# Fitting an antibody to replication factor A protein 3

The starting design is an antibody Fv, a pair of heavy and light variable domains, modelled against replication factor A protein 3 from Russulaceae.

Target sequence: MSNEPVSPRVNAARLKDFIGASHPVRFTGKVLSFSNDETYVLMEASDGGKVKVLLPPPPQPHDVTATFVEVVGTVVDASTIKLLTCIDMGSKLDLAMVNQVIELTFDPEFKGRIF

Starting design: VH: QVQLQQSGAEVMKPGASVKISCKGTGYDITFDYTEWVKQRPGHGLERIGEIYPQTGKINYNEKFRGKATFTADKSSKTAYMQLSSLTSEDSAVYYCARHTVFSKIMDYWGQGTSVTVSS VL: DVLMTQTPLSLPVSLGDQASISCRSSQSVVDDNGNIRLEWYLQKPGQSPKLLIYKASKRYSGVPDRFSGSGSGTDFTLKISRVEAEDLGVYYCFQSTQSSPTFGGGTKLEIK

The two are predicted to dock like this:
Amino acid sequence: MSNEPVSPRVNAARLKDFIGASHPVRFTGKVLSFSNDETYVLMEASDGGKVKVLLPPPPQPHDVTATFVEVVGTVVDASTIKLLTCIDMGSKLDLAMVNQVIELTFDPEFKGRIF
Amino acid sequence: QVQLQQSGAEVMKPGASVKISCKGTGYDITFDYTEWVKQRPGHGLERIGEIYPQTGKINYNEKFRGKATFTADKSSKTAYMQLSSLTSEDSAVYYCARHTVFSKIMDYWGQGTSVTVSS
Amino acid sequence: DVLMTQTPLSLPVSLGDQASISCRSSQSVVDDNGNIRLEWYLQKPGQSPKLLIYKASKRYSGVPDRFSGSGSGTDFTLKISRVEAEDLGVYYCFQSTQSSPTFGGGTKLEIK
Repeated sequence: MSNEPVSPRVNAARLKDFIGASHPVRFTGKVLSFSNDETYVLMEASDGGKVKVLLPPPPQPHDVTATFVEVVGTVVDASTIKLLTCIDMGSKLDLAMVNQVIELTFDPEFKGRIF
Repeated sequence: QVQLQQSGAEVMKPGASVKISCKGTGYDITFDYTEWVKQRPGHGLERIGEIYPQTGKINYNEKFRGKATFTADKSSKTAYMQLSSLTSEDSAVYYCARHTVFSKIMDYWGQGTSVTVSS
Repeated sequence: DVLMTQTPLSLPVSLGDQASISCRSSQSVVDDNGNIRLEWYLQKPGQSPKLLIYKASKRYSGVPDRFSGSGSGTDFTLKISRVEAEDLGVYYCFQSTQSSPTFGGGTKLEIK
């Protein structure tokens, strides 16, 4: 039966709802910096929250050049995602509009009627 | 250790097609773009284009549109470039490279595949 | 397309000399985020290209500190403070600020 989890799009505020979920989430944000040990990249979510994205080996160079990236990953904790794959979203993305769409998918008024 | 392993040298006749593979080991090719670069004997490096395996998005150097076609197989972690309607101008060494998403650099390169088109 | 012009085409040097290689772009190589999208690659004889410098001046991991990049706008320079035999090869600049990134024509570093 189709109870298979989809990969819901989330902002930082919604991460806590998926701690322990068996399915990944989709997270779009602005890339800020690599950690000093290159084990994660810090990103700014569509709602302004900061999220650590844990990277697979091998590490990448320290400097960030990409602007917007969509991450597919598993939620580790309220501010941390483990990367499974990613998509370069370019340099021109309206994060405010992305956030509005995300919040509509969690709005009880629309849930069950549209989604 | 990250490696990009390319398929072996090819000797082709004019008008034929050739497909070059680029396999990532120690590296999941779906995390980044695969870039393709041409080098004719006695010439410099010339970018052909790139593929992003997650979406199938292709960014061509317009000079190579219609000449080169890119594909990728995510399950085998392999990218491919096909060159069609070969001429002597296509005789070159072809490289693949990892073009990273976060840093946008080409930090790992394949060993190159020599294509010789002989009439 | 952005044209990348390298000079000189060939640069013969003695071991221990400083070498200087120029790259000029036909238009700005600064992206929408203010990153200078200018890189330097070395291709040693019989080998694949290797990244040396990115963002005009930042050394890639493992690149000796005798390599330095500088420049802004459309004019860029790669310097080697003390040329060693292992530095032999062709140096390429590369820009990636447009949808069609381009290489310079190359500068061959030859040891006399």

Binder residues carry the prefix H: for heavy or L: for light, and target residues have none. Numbering runs sequentially along each chain rather than following an antibody scheme. All structures and binding effects here are computed by a model, not measured.

The third heavy-chain binding loop, CDR-H3, sits at the centre of the interface, with H:F102 against the hydrophobic strand residues V31, F34, V41 and V69. CDR-H1 and CDR-H2 cover the strand from L83 to D88, while the light chain lies mostly along the loop from P61 to T65. Each variant is compared with the baseline, the best design so far.

## 1. Positions H:98 and H:101

The first variant changes R to Q at position H:98 and V to L at position H:101, both in CDR-H3. The arginine grazes P58, P59 and Q60, and the valine rests against C86 and D88.

Predicted binding is greatly reduced, and the antibody cannot be placed reliably. Leucine may crowd the strand, or the arginine may support the loop's shape.

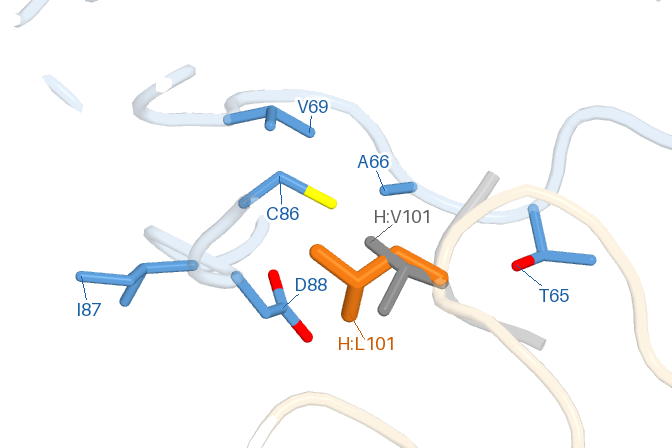
V to L at position H:101 near C86 and D88, with the old side chain gray, the new one orange and target residues blue. In every panel, a dashed line is a polar contact in that particular model; the discussion ignores those that don't recur across predictions.

## 2. Positions H:54 and H:104

Next come Q to E at position H:54 in CDR-H2 and K to R at position H:104 in CDR-H3. The glutamine hydrogen-bonds to T85, while the lysine touches T65 and A66 and forms a salt bridge with D88.

This is a far poorer predicted binder, with no trustworthy pose. A new negative charge near the strand carrying D88 could be unfavorable, but the effects are not separated.

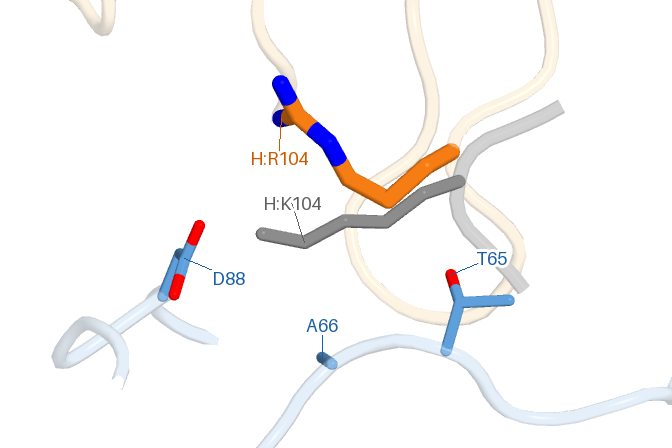
K to R at position H:104, with T65, A66 and D88.

## 3. Positions H:101 and H:103

This variant pairs V to A at position H:101 with S to Q at position H:103. The valine contacts C86 and D88, and the serine hydrogen-bonds with D63 and T65.

It is predicted to bind much worse, and no dependable complex emerges. Alanine might leave a gap, or glutamine might be too long for the serine's place.

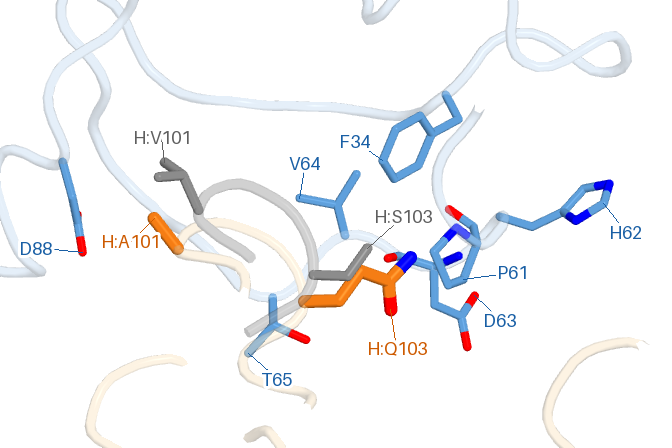
S to Q at position H:103 and V to A at position H:101, laid onto the earlier pose near D63, T65 and D88.

## 4. Positions H:52 and H:102

The substitutions are Y to I at position H:52 and F to L at position H:102. The CDR-H2 tyrosine leans on I87 and hydrogen-bonds to the backbone from C86 to D88, while the phenylalanine covers the hydrophobic patch.

The pair is expected to hurt. H:I52 makes no lasting contact, and H:L102 keeps its backbone hydrogen bonds but reaches only F34 within the patch. Smaller side chains probably lack the reach of one or both rings.

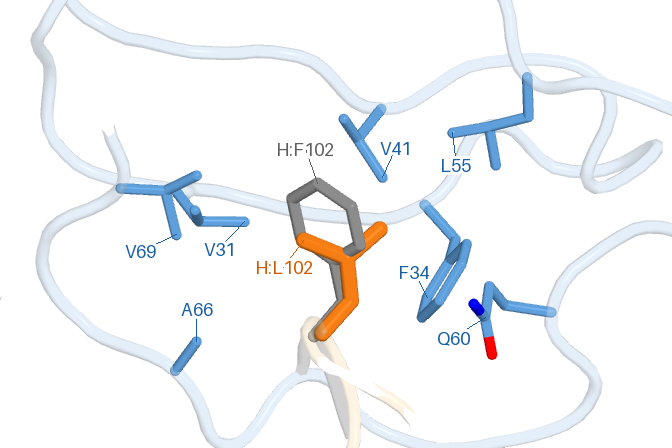
F to L at position H:102 among V31, F34, V41 and V69.

## 5. Positions H:31, H:104 and H:107

Here the changes are F to Y at position H:31, K to R at position H:104 and D to L at position H:107. In CDR-H1, the phenylalanine touches P56 and L83 through T85. In CDR-H3, the lysine pairs with D88 and the aspartate just brushes P61.

Predicted binding is improved, making this the new baseline. The pose shifts: H:Y31 meets Q60, H:R104 only skims D63, and H:L107 settles against P61. H:Y33 gains a hydrogen bond to D88, while H:Y52 loses those to C86 and I87. Leucine plausibly suits proline's nonpolar ring better than aspartate does, though no single substitution can take the credit.

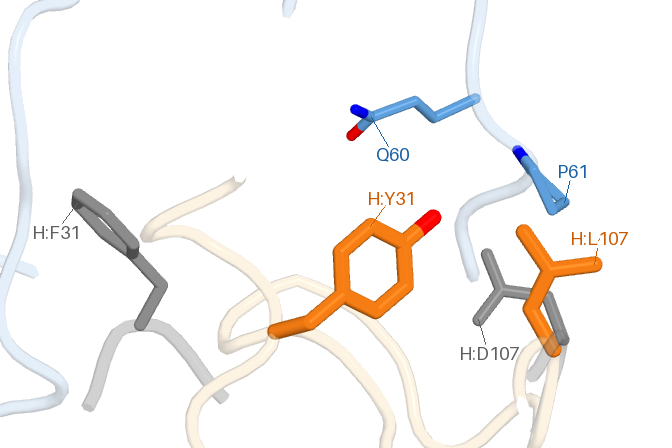
F to Y at position H:31 and D to L at position H:107 near Q60 and P61, with the old binder laid onto the new pose.

## 6. Position L:31

In CDR-L1, D to N at position L:31 neutralizes a residue with no stable target contact.

The variant is inferior by the score. The asparagine makes no steady contact either. Farther away, CDR-H3 gains hydrogen bonds to T65 while H:F102 loses L55 and V69, but these contacts do not clearly explain the result.

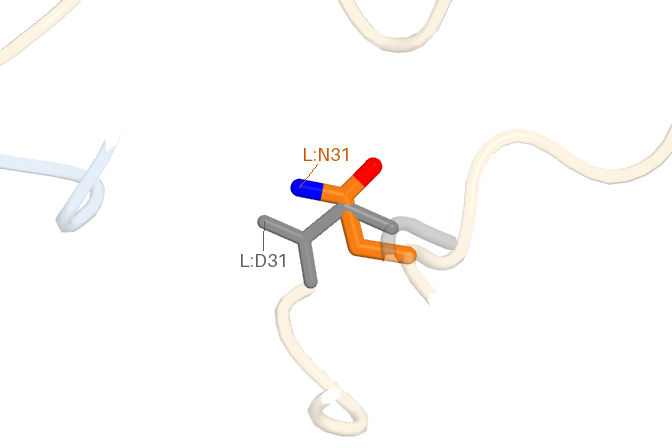
D to N at position L:31, with the old binder laid onto the new pose and no target residue close enough to draw.

## 7. Positions H:105 and H:108

Two CDR-H3 side chains shrink: I to A at position H:105 and Y to T at position H:108. The isoleucine lies against P61, H62 and D63, and the tyrosine has no regular partner on the target.

The result is a better predicted binder, and both substitutions are kept. H:A105 retains only P61 and H:T108 stays unengaged, but H:S103 now reaches P61 and H:Y31 reaches I87. Less bulk at either position may let the loops seat more comfortably.

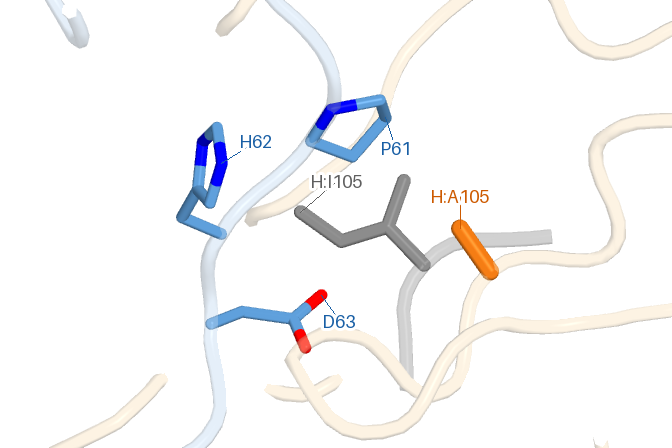
I to A at position H:105 beside P61, H62 and D63.

## 8. Position H:31

The substitution Y to K at position H:31 replaces a ring that now rests on T85 and I87.

Predicted binding is essentially unchanged, so the baseline keeps its tyrosine. Lysine holds no steady contact, which suggests that the ring's packing adds little.

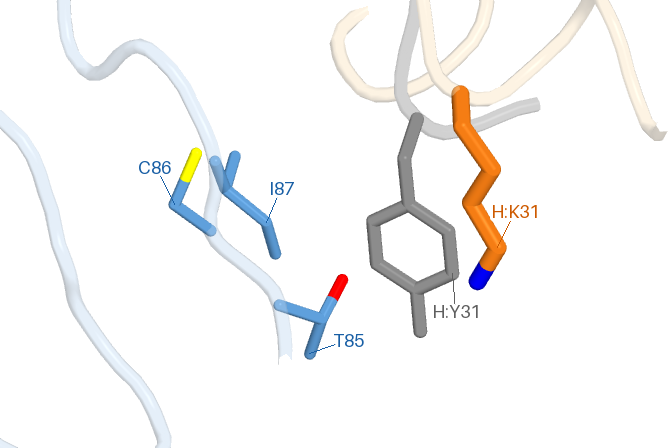
Y to K at position H:31 beside T85, C86 and I87.

## 9. Position L:54

In the light-chain framework, Y to W at position L:54 alters a residue that touches P61 and hydrogen-bonds to E38.

The variant is superior by the score and becomes the baseline. Tryptophan gives up the hydrogen bond but covers both P61 and H62. Its broader ring seems to fit this loop well, even though H:F102 loses touch with V69.

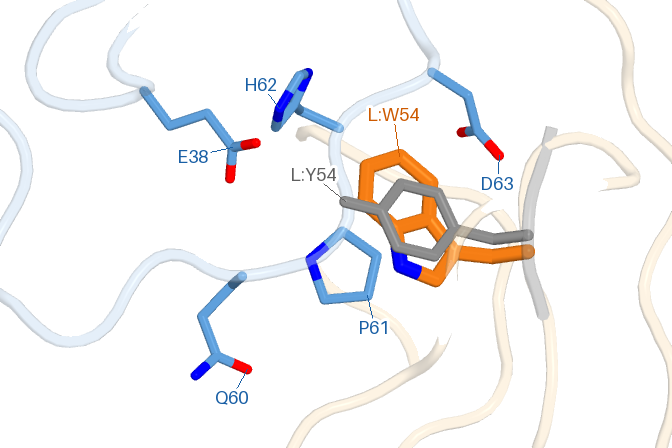
Y to W at position L:54, with E38, P61 and H62.

## 10. Positions H:52 and H:107

This variant combines Y to F at position H:52 with L to F at position H:107. The tyrosine contacts I87 and D88 and hydrogen-bonds to the D88 backbone, while the leucine sits on P61.

It is predicted to bind worse. H:F52 keeps only I87, H:F107 spans Q60 and P61, and H:R104 loses its backbone hydrogen bond to D63. The missing hydroxyl is a plausible cause, although extra bulk at H:107 could also matter.

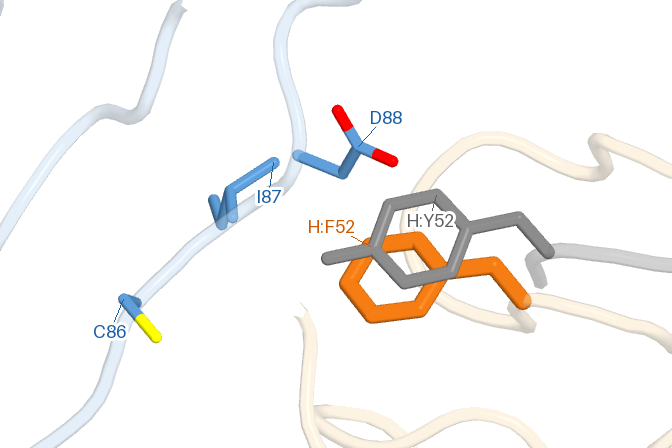
Y to F at position H:52 next to C86, I87 and D88.

## 11. Positions H:33 and H:107

Now Y to R at position H:33 accompanies L to M at position H:107. The CDR-H1 tyrosine lies against D88 and hydrogen-bonds to it, and the leucine contacts P61.

Predicted binding is sharply reduced. H:R33 forms a salt bridge with D88 and methionine still touches P61, but H:Y52 loses I87 and L:N35 loses its hydrogen bond to D63. The new charge pair apparently cannot offset the disturbance from one or both substitutions.

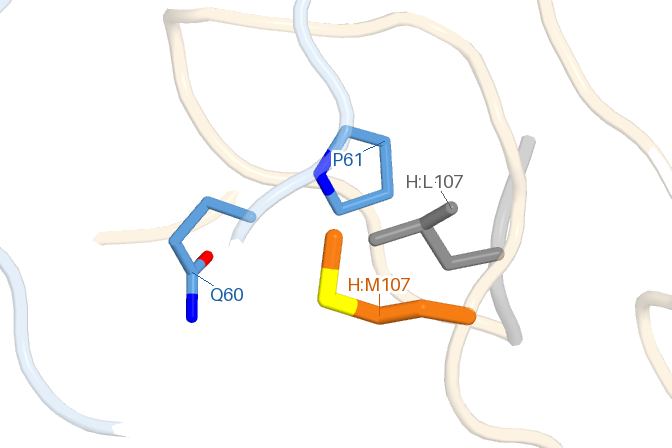
L to M at position H:107 beside Q60 and P61.

## 12. Positions H:31, H:103 and H:105

The substitutions are Y to Q at position H:31, S to I at position H:103 and A to H at position H:105. The tyrosine touches T85 and I87. Both small residues contact P61, and the serine also hydrogen-bonds to D63.

Together they are expected to hurt badly, and no reliable pose is found. Since H:31 tolerates lysine, the likelier cause is crowding against the target loop or loss of the serine hydroxyl.

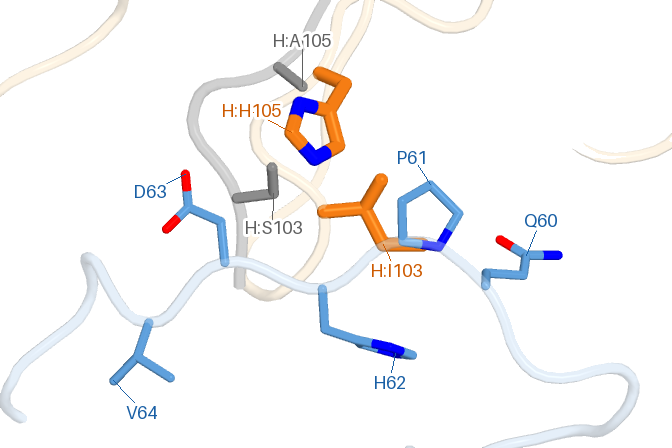
S to I at position H:103 and A to H at position H:105, along Q60 through V64.

## 13. Position L:54

With W to L at position L:54, a branched side chain replaces the ring covering P61 and H62.

This is a poorer predicted binder. Leucine reaches only P61, while H:A105 comes off P61 and L:N35 stops packing against D63. Tryptophan outperforms both leucine and tyrosine here, so a broad surface probably matters.

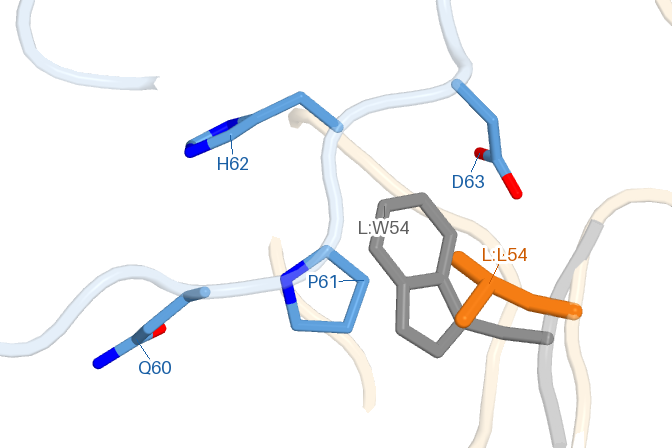
W to L at position L:54 near P61, H62 and D63.

## 14. Position H:55

In CDR-H2, T to W at position H:55 enlarges a residue that scarcely reaches I87 and D88.

Predicted binding stays about the same, and threonine is retained. Tryptophan meets I87 and M89 and hydrogen-bonds to the D88 backbone, but H:Y52 loses I87. The gains and the loss may cancel.

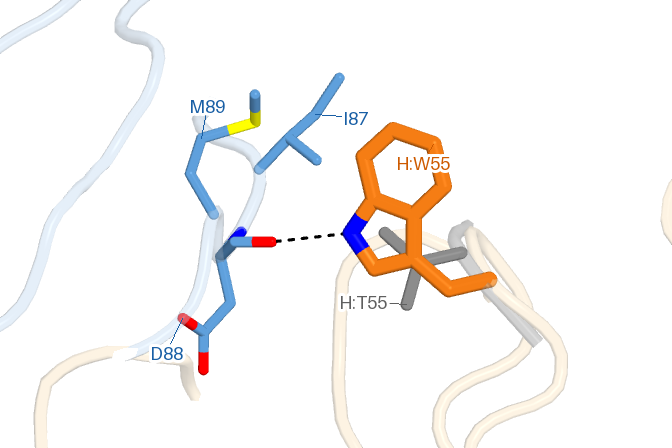
T to W at position H:55, with I87, D88 and M89.

## 15. Positions H:104 and L:54

This variant joins R to Y at position H:104 with W to L at position L:54. The arginine's backbone hydrogen-bonds to D63, and the tryptophan lies over P61 and H62.

It is far inferior by the score. H:Y104 keeps the hydrogen bond and adds packing against D63 and V64, while the losses of variant 13 recur. Because the leucine alone costs less, the change at H:104 probably adds harm, though its contacts do not show why.

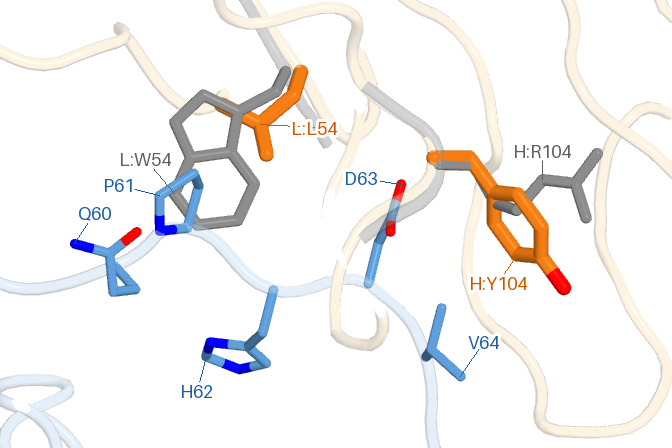
R to Y at position H:104 and W to L at position L:54, along Q60 through V64.

## What this target wants

The best design is variant 9, a far better predicted binder than the start. It carries H:Y31, H:R104, H:A105, H:L107, H:T108 and L:W54, and its interface is modelled with confidence.

Final design: VH: QVQLQQSGAEVMKPGASVKISCKGTGYDITYDYTEWVKQRPGHGLERIGEIYPQTGKINYNEKFRGKATFTADKSSKTAYMQLSSLTSEDSAVYYCARHTVFSRAMLTWGQGTSVTVSS VL: DVLMTQTPLSLPVSLGDQASISCRSSQSVVDDNGNIRLEWYLQKPGQSPKLLIWKASKRYSGVPDRFSGSGSGTDFTLKISRVEAEDLGVYYCFQSTQSSPTFGGGTKLEIK

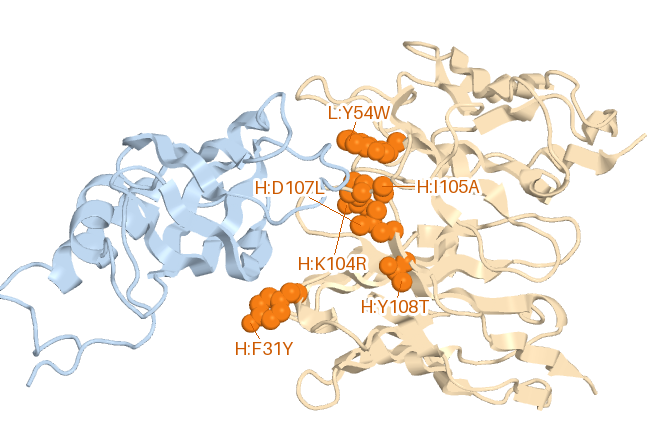
The final complex, with the target pale blue, the binder pale orange and side chains that differ from the start as orange spheres.

The predictions favor an aromatic anchor, H:F102, against V31, F34, V41 and C86, with a compact H:V101 beside it. Along I87 and D88, they favor tyrosines at H:33 and H:52, which both pack and hydrogen-bond. Around P61 to D63, the preferred combination is a broad L:W54, a nonpolar H:L107 and small residues at H:103 and H:105, with arginine rather than tyrosine at H:104. Positions H:31 and H:55 appear more tolerant.

The predictions argue against shrinking L:54 or neutralizing L:D31. Less certainly, because these substitutions come in groups, they also discourage replacing the anchor or those tyrosines, and enlarging the small CDR-H3 residues. An added contact, even a salt bridge, does not by itself ensure better predicted binding.